# Editing a nanobody against a YbgC/YbaW family acyl-CoA thioester hydrolase

The target was a YbgC/YbaW family acyl-CoA thioester hydrolase from Veillonellaceae.

Target sequence: MFIYKRRVKFYETDGMQVVHHANYLRYFEEARVEYLREGKLDLTELMDEGIVFPIVEVDVKYHQSARYDEVLLIKTYLRKVDRARLVFEYEVVSEKSGALLTTGHTVNTYTDMHTGRIVRLPKEKLTALIDLSKGDRE

Starting nanobody (numbered sequentially along the chain): QLQLVESGGGLVQAGGSMRLSCAASGTIGDYIMGWHRQAPGKQRELVAKILSKSTYYDDSVKGRFTISRDNTKNTVYLQMNSLKVEDTAVYYCAAQPPDFLTEQYWGQGTQVTVSS

Backbone model:
Amino acid sequence: MFIYKRRVKFYETDGMQVVHHANYLRYFEEARVEYLREGKLDLTELMDEGIVFPIVEVDVKYHQSARYDEVLLIKTYLRKVDRARLVFEYEVVSEKSGALLTTGHTVNTYTDMHTGRIVRLPKEKLTALIDLSKGDRE
Amino acid sequence: QLQLVESGGGLVQAGGSMRLSCAASGTIGDYIMGWHRQAPGKQRELVAKILSKSTYYDDSVKGRFTISRDNTKNTVYLQMNSLKVEDTAVYYCAAQPPDFLTEQYWGQGTQVTVSS
């Protein structure tokens, strides 16, 4: 599990002064990137070969709103790793109140951007992801 | 929001060369950058794209067009050689995140006209 910490910015809120629901998808993206960065996984080599990381499934549950300037703790879990997919889960928690605000689930694939076909990760990257996710897997 | 501004279009004779530029308002290193074109009465079509060092070209431009990028200038280029009248179109720059979760960003377009 990795915790990504970020502050809600004014432009992320709607006319009710709460975070617009679509911005949680961006928060999840930021959290995934930081999860992999903390694990010292560099995806640049894969992108050099034309590999992209499409999201193919998203599930989000909105329990309680977040407001401007609230500090969010985004607990990020890599629940499943296989040759073609990553499954992440997210828990968005208010730092101040400890309230669970939003939960999420995303599935990525690894895809050749030219052919659209799912590709296998190199062995060393797959092994590194399996090791990184050891505390988190279901 | 990423903003994209194309430049370098204009009038050129068939067989000639032209270089298009696309200046981005922010860092482009993680994006799939692309050039699309739209001829009058036709649908917009992909011409070329680049992710990091990986490139793709439509068959109609392969060997004549080259996409490149300069991440220090946040700029993408399309070098167009051996231009044909059928290359006449509005050319658009695009930026796509590699997770495909959000919509592409598009430029305003630049006109390329190839005269015979």
């Amino acid at each position: 599990m990795f915790i990504y910490k970020r502050r809600v910015k004014f432009y992320e809120t709607d006319g009710m002064q709460v975070v617009h629901h679509a911005n949680y998808l961006r928060y999840f993206e930021e959290a995934r990137v930081e999860y992999l960065r903390e694990g010292k996984l560099d995806l640049t080599e894969l992108m050099d070969e034309g590999i992209v990381f499409p999201i193919v499934e998203v599930d989000v549950k909105y329990h309680q709103s977040a407001r401007y300037d609230e500090v969010l703790l985004i607990k990020t879990y890599l629940r499943k790793v296989d040759r073609a997919r990553l499954v992440f889960e997210y828990e968005v928690v208010s730092e101040k109140s400890g309230a669970l605000l939003t939960t999420g689930h995303t599935v990525n694939t690894y895809t050749d951007m030219h052919t659209g076909r799912i590709v296998r990760l190199p062995k060393e990257k797959l092994t590194a992801l399996i090791d990184l996710s050891k505390g988190d897997r279901e | 929001q990423l903003q994209l501004v194309e430049s370098g279009g204009g009038l050129v004779q068939a067989g000639g060369s032209m270089r298009l530029s696309c200046a981005a308002s922010g860092t482009i290193g993680d994006y799939i950058m692309g050039w699309h074109r739209q001829a009058p009465g036709k649908q917009r079509e992909l011409v070329a794209k680049i992710l990091s060092k990986s490139t793709y070209y439509d068959d109609s431009v392969k060997g004549r067009f080259t996409i490149s990028r300069d991440n220090t200038k946040n700029t993408v280029y399309l070098q167009m050689n051996s231009l044909k009248v059928e290359d006449t179109a509005v050319y658009y720059c695009a930026a796509q995140p590699p997770d495909f979760l959000t919509e592409q960003y598009w430029g305003q377009g630049t006109q390329v006209t190839v005269s015979s």

All structures and binding effects described here were predicted by computation, and none was measured in an experiment.

## Trial 1

Changing the binder's aspartate 99 to arginine, in CDR3, gave a design that was predicted to bind worse than the starting sequence. Asp99 had formed a salt bridge with target Arg32 and a backbone hydrogen bond with target Ile55, while lying near the like charge of target Glu29. The variant could not be placed reliably. Arginine may simply have exchanged repulsion from Glu29 for repulsion from Arg32.

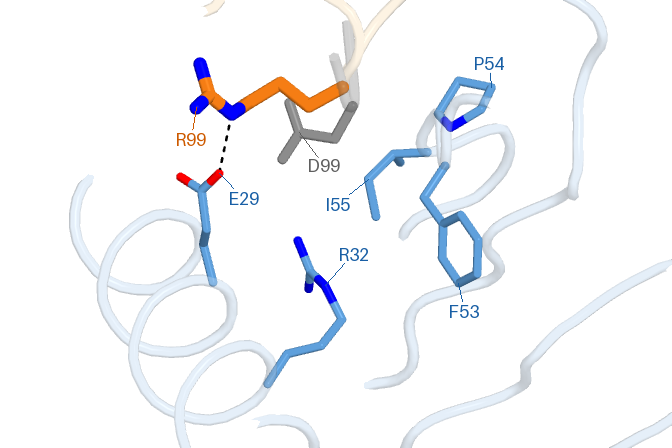
Aspartate 99 to arginine, with the old side chain gray, the new one orange, and target residues including Glu29, Arg32 and Ile55 blue. In every panel, a dashed line is a polar contact in that particular model; the text follows the consensus of the predictions, so the two can differ.

## Trial 2

The binder edits were lysine 49 to phenylalanine and serine 54 to tyrosine in CDR2, with aspartate 99 to phenylalanine. Together they underperformed in silico, so the starting design remained the parent sequence. Lys49 had rested against target Met113, and Ser54 had only grazed the target. Losing the Asp99 salt bridge may have mattered, but no dependable complex emerged and no single edit could be blamed.

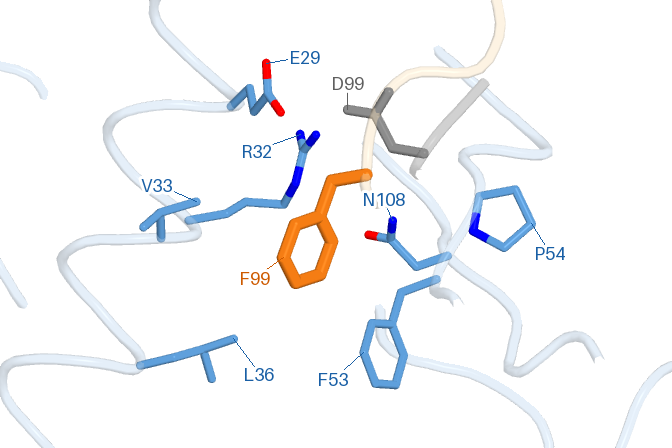
Aspartate 99 to phenylalanine, with target residues including Arg32, Val33 and Phe53.

## Trial 3

Serine 52 to glycine in the binder's CDR2 was combined with proline 98 to isoleucine and aspartate 99 to tryptophan in CDR3. The modelled interface improved greatly, and this design became the parent sequence.

Trp99 gave up the salt bridge but spread against target Glu29, Arg32, Val33, Phe53 and Asn108. A broad indole ring can cover both hydrophobic residues and the aliphatic stems of charged ones, which probably suited this mixed surface. Ile98 kept proline's contact with target Val52 and added packing against Met47 and Phe53. The backbone hydrogen bonds from these two positions to target Phe53 and Ile55 survived.

Gly52 lost serine's packing and its hydrogen bond to target Asp48, while binder Ser54 gained a backbone bond to that residue. Binder Phe100 and Leu101 also changed packing partners. The CDR3 edits offered the likeliest explanation, although the trial did not separate the three.

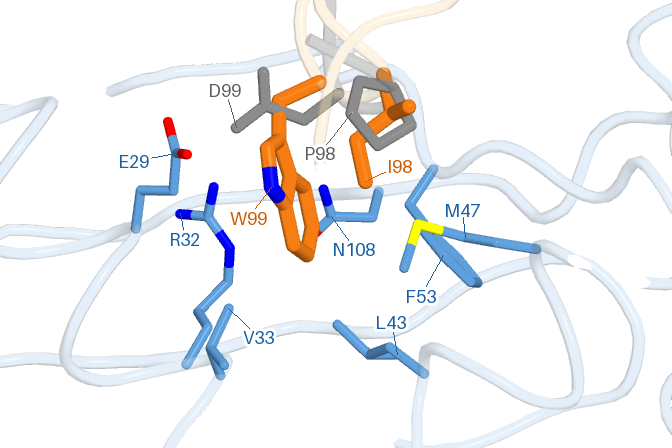
Aspartate 99 to tryptophan and proline 98 to isoleucine, with target residues including Glu29, Arg32, Met47 and Phe53.

## Trial 4

With lysine 53 to isoleucine and tyrosine 56 to glutamine in CDR2, plus leucine 101 to glutamate in CDR3, the binder came out far behind the parent sequence in the prediction. Lys53 had lain against target Asp48 and bonded to it through the backbone, whereas Tyr56 had only brushed target His114. Leu101 had covered target Val52 and Pro54, a nonpolar patch where a carboxylate would plausibly be costly. The variant's placement was too uncertain to confirm this.

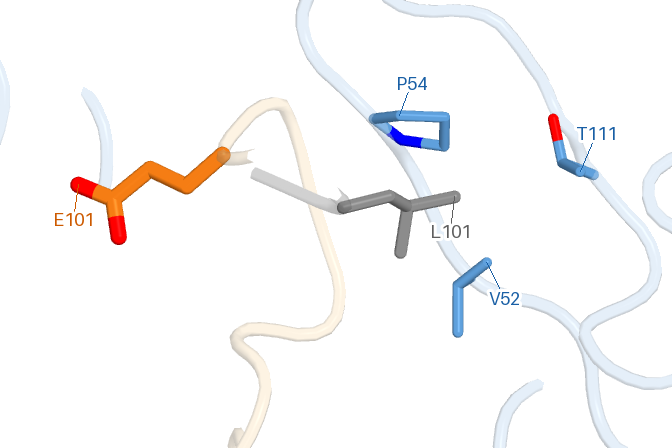
Leucine 101 to glutamate, overlaid on the parent's pose, with target Val52, Pro54 and Thr111.

## Trial 5

Aspartate 30 to glycine in the binder's CDR1 accompanied glycine 52 to serine and tryptophan 99 to leucine. This variant was predicted to bind far worse than the parent sequence and had no reliable bound position. Removing Asp30 took a negative charge away from target Glu29, which would not be expected to hurt. More plausibly, leucine could not cover the surface that Trp99 had occupied.

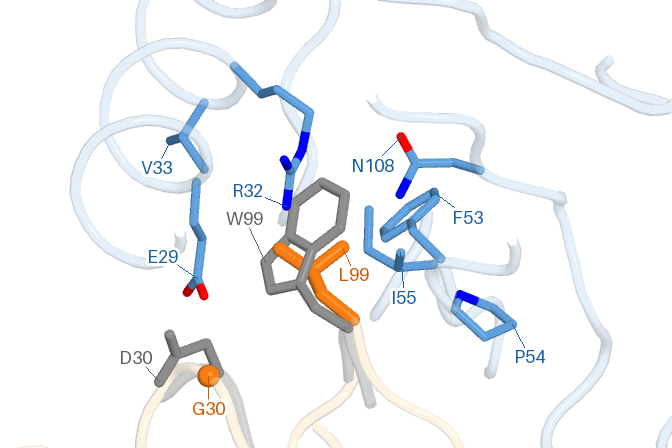
Tryptophan 99 to leucine and aspartate 30 to glycine, overlaid on the parent's pose, with target residues including Glu29, Arg32 and Phe53.

## Trial 6

A single binder edit, leucine 51 to phenylalanine in CDR2, made the modelled interface deteriorate sharply. In the parent sequence, Leu51 had nestled against target Met47 and Met113. Phenylalanine is also hydrophobic, yet the variant yielded no trustworthy complex, suggesting that the space beside these methionines could not accept a larger, rigid ring.

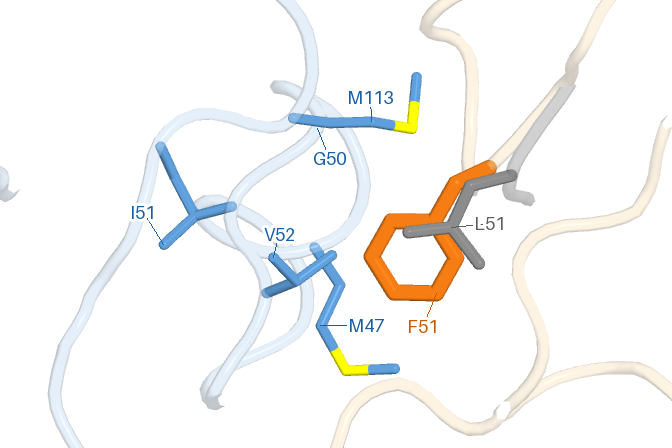
Leucine 51 to phenylalanine, with target residues including Met47, Gly50 and Met113.

## Trial 7

The binder received glycine 29 to threonine in CDR1, along with lysine 49 to threonine and leucine 51 to tyrosine. It underperformed the parent sequence by a wide margin in silico. Gly29 had scarcely reached target Met47, while Lys49 had donated a hydrogen bond to the backbone of target Met113, a distance threonine might not span. The new contacts could not be established, but the result was consistent with an aromatic ring fitting poorly at position 51.

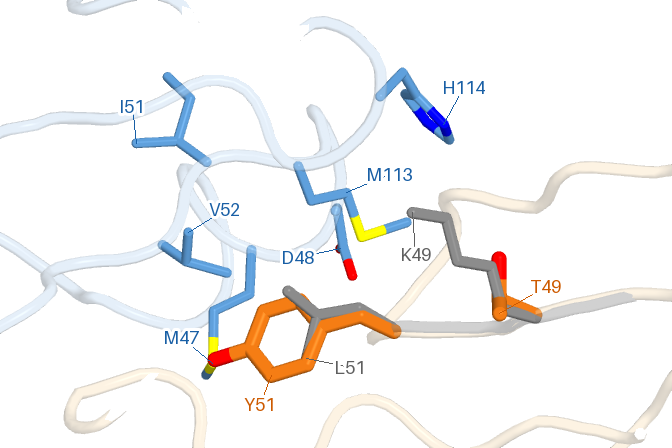
Leucine 51 to tyrosine and lysine 49 to threonine, overlaid on the parent's pose, with target residues including Met47, Met113 and His114.

## Trial 8

After serine 54 to phenylalanine, the binder came out behind the parent sequence in the prediction. Ser54 had made a backbone hydrogen bond with target Asp48 and another hydrogen bond with target His114. Phe54 lost both and instead lay across target Asp48, Glu49, Gly50 and Met113, while binder Lys49 and Tyr56 also gained packing. On this partly acidic surface, extra contact apparently did not repay the lost bonds.

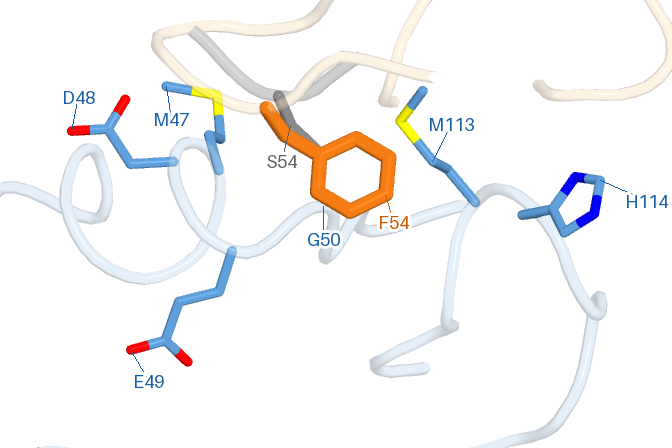
Serine 54 to phenylalanine, with target residues including Asp48, Glu49 and His114.

## Trial 9

Glycine 52 to serine, isoleucine 98 to valine and tryptophan 99 to threonine were made together in the binder. Relative to the parent sequence, the modelled interface deteriorated greatly. Ser52 recovered its hydrogen bond to target Asp48, but Val98 touched only target Val52 and lost the backbone bond to Phe53. Thr99 retained just its backbone bond to target Ile55. The smaller side chains probably left too much hydrophobic surface uncovered for gains elsewhere to compensate.

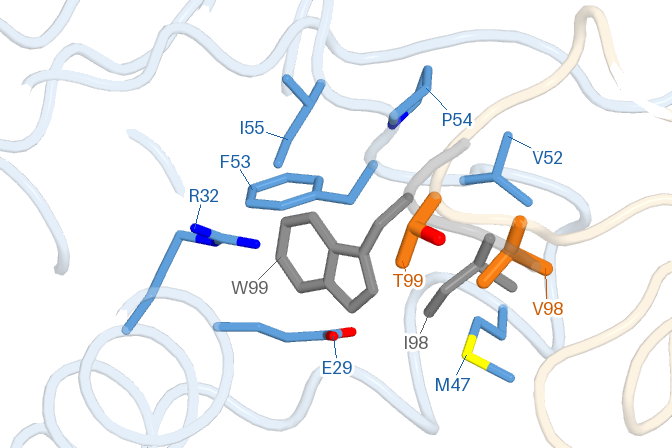
Tryptophan 99 to threonine and isoleucine 98 to valine, with target residues including Arg32, Val52 and Phe53.

## Trial 10

The binder edits were isoleucine 32 to valine in CDR1, lysine 49 to leucine in CDR2 and proline 97 to tyrosine in CDR3. The variant outperformed the parent sequence in silico, and all three edits were carried forward.

Pro97 had made no lasting contact, whereas Tyr97 leaned on target Glu29 and hydrogen-bonded to it. Leu49 exchanged lysine's hydrogen bond for packing against target Met113 and His114, and Val32 kept target Met113 but released Val52. Binder Tyr56 gained a hydrogen bond to His114 as Ser54 lost both of its own. The tyrosine hydroxyl beside a carboxylate and the leucine beside a methionine may each have helped, but neither was tested alone.

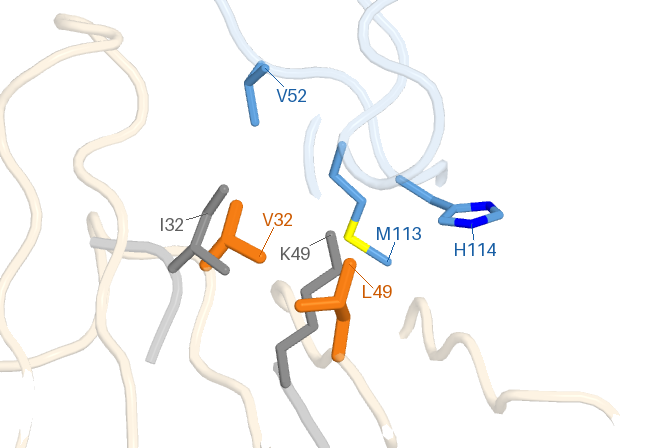
Isoleucine 32 to valine and lysine 49 to leucine, with target Val52, Met113 and His114.

## Trial 11

Aspartate 30 to glycine, now on its own, gave a binder that was predicted to bind better, and it became the parent sequence. Neither residue touched the target consistently, so the contacts did not explain the gain. Asp30 had been near target Glu29 in an earlier parent, making reduced repulsion one possibility. The same edit had appeared in trial 5, a reminder that a losing combination can contain a useful change.

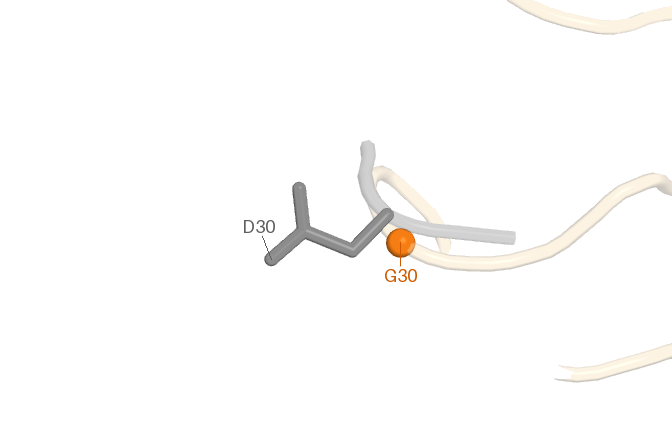
Aspartate 30 to glycine, with no target residue near enough to be drawn.

## Trial 12

Editing the binder's tryptophan 99 to glutamine left it behind the new parent sequence in the prediction. Gln99 kept the contact with target Glu29 and the backbone bond to Ile55, and it added a hydrogen bond to Arg32. However, it no longer reached target Val33, Leu43 or Phe53. This edit isolated the value of Trp99 and suggested that its hydrophobic coverage outweighed an extra polar bond.

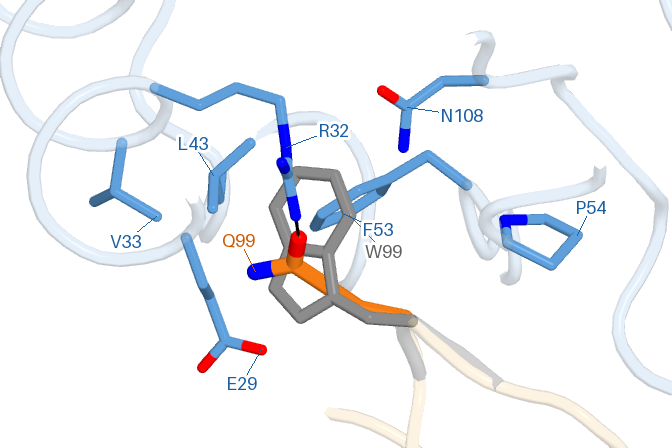
Tryptophan 99 to glutamine, with target residues including Arg32, Val33, Leu43 and Phe53.

## Trial 13

Valine 32 to isoleucine, glycine 52 to serine and tryptophan 99 to aspartate returned three binder positions to their starting residues. The design underperformed the parent sequence heavily in silico. No convincing complex formed, so there was no evidence that the original salt bridge to target Arg32 returned. Given trial 12, losing the tryptophan probably accounted for at least part of the decline.

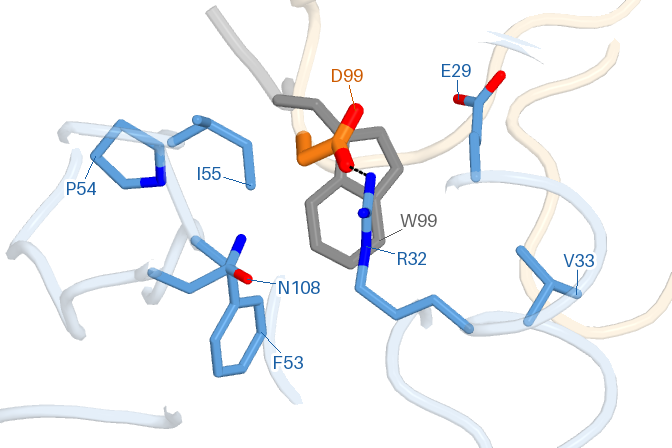
Tryptophan 99 to aspartate, with target residues including Glu29, Arg32 and Phe53.

## Trial 14

Leucine 51 to phenylalanine was repeated on the current parent sequence, and the binder was again predicted to bind far worse. Leu51 had fitted against target Met47, Gly50 and Met113, while the variant found no dependable position. The intervening edits, including nearby Leu49, had apparently made no room for the ring.

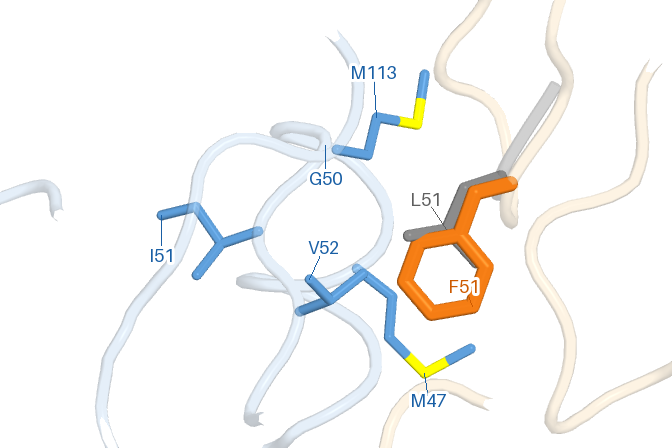
Leucine 51 to phenylalanine, with target residues including Met47, Val52 and Met113.

## Trial 15

When the binder took on glycine 52 to serine, tyrosine 97 to aspartate and tryptophan 99 to leucine, the modelled interface deteriorated severely from that of the parent sequence. The edits removed both aromatic side chains that had rested on target Glu29, and Asp97 potentially put a like charge beside it. Either effect could have contributed, though the bound arrangement was too uncertain to tell.

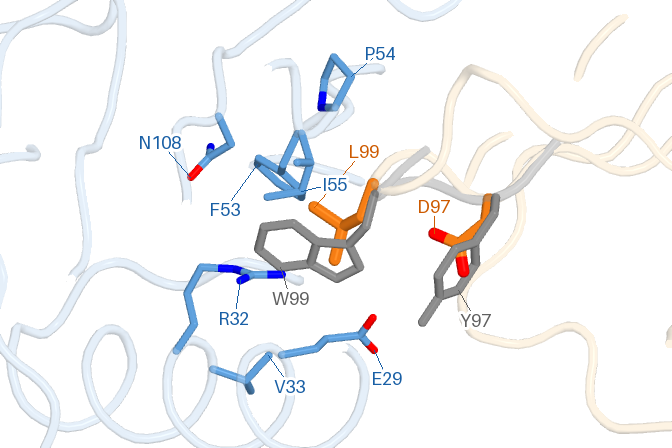
Tryptophan 99 to leucine and tyrosine 97 to aspartate, overlaid on the parent's pose, with target residues including Glu29, Arg32 and Val33.

## Trial 16

A binder carrying valine 32 to isoleucine, tyrosine 56 to lysine and tryptophan 99 to glutamine came out far behind the parent sequence in the prediction. Ile32 still met target Met113, and Lys56 still lay against target His114, now bonding to its backbone. Gln99 behaved as in trial 12, but binder Ile98 also lost its packing and backbone bond with target Phe53, and binder Leu49 lost His114. These wider losses may explain why the drop exceeded that of glutamine alone.

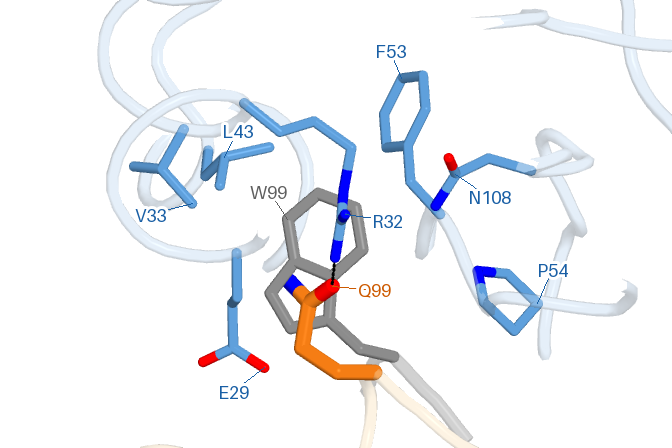
Tryptophan 99 to glutamine, with target residues including Glu29, Arg32 and Phe53.

## The best design and what the predictions favored

The best design came from trial 11 and was predicted to bind far better than the start, with a confidently modelled interface. Its retained edits gave it Gly30, Val32, Leu49, Gly52, Tyr97, Ile98 and Trp99.

Final sequence: QLQLVESGGGLVQAGGSMRLSCAASGTIGGYVMGWHRQAPGKQRELVALILGKSTYYDDSVKGRFTISRDNTKNTVYLQMNSLKVEDTAVYYCAAQYIWFLTEQYWGQGTQVTVSS

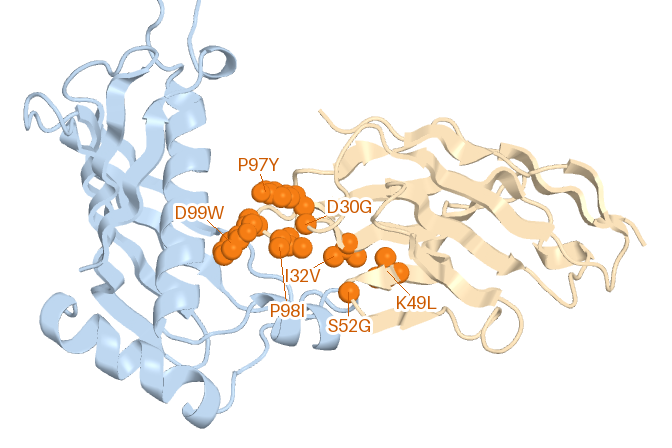
The whole final complex, with the target pale blue, the binder pale orange and side chains that differ from the start as orange spheres.

The predictions favored a CDR3 that paired its backbone with target Phe53 and Ile55 and covered the adjacent surface with large side chains. Tryptophan at binder position 99 had the clearest support, spanning target Glu29, Arg32, Val33, Leu43 and Phe53. Hydrophobic Ile98 against target Met47, Val52 and Phe53, and hydrogen-bonding Tyr97 beside target Glu29, were supported only in combinations, as was keeping Leu101 against target Pro54.

In CDR2, the predictions favored leucine at 51 against the target's two methionines and small, polar serine at 54. Leu49 and Tyr56 engaged the target's Met113 and His114 loop, though their separate contributions, like those of Val32 and Gly52, remained unresolved. Glycine at 30 helped without steady contact.

The changes to avoid in the binder, according to the predictions, were aromatic rings at 51 or 54 and smaller or charged replacements for Trp99. Acidic residues at 97 and 101 also looked unfavorable, although they were tested only alongside other edits.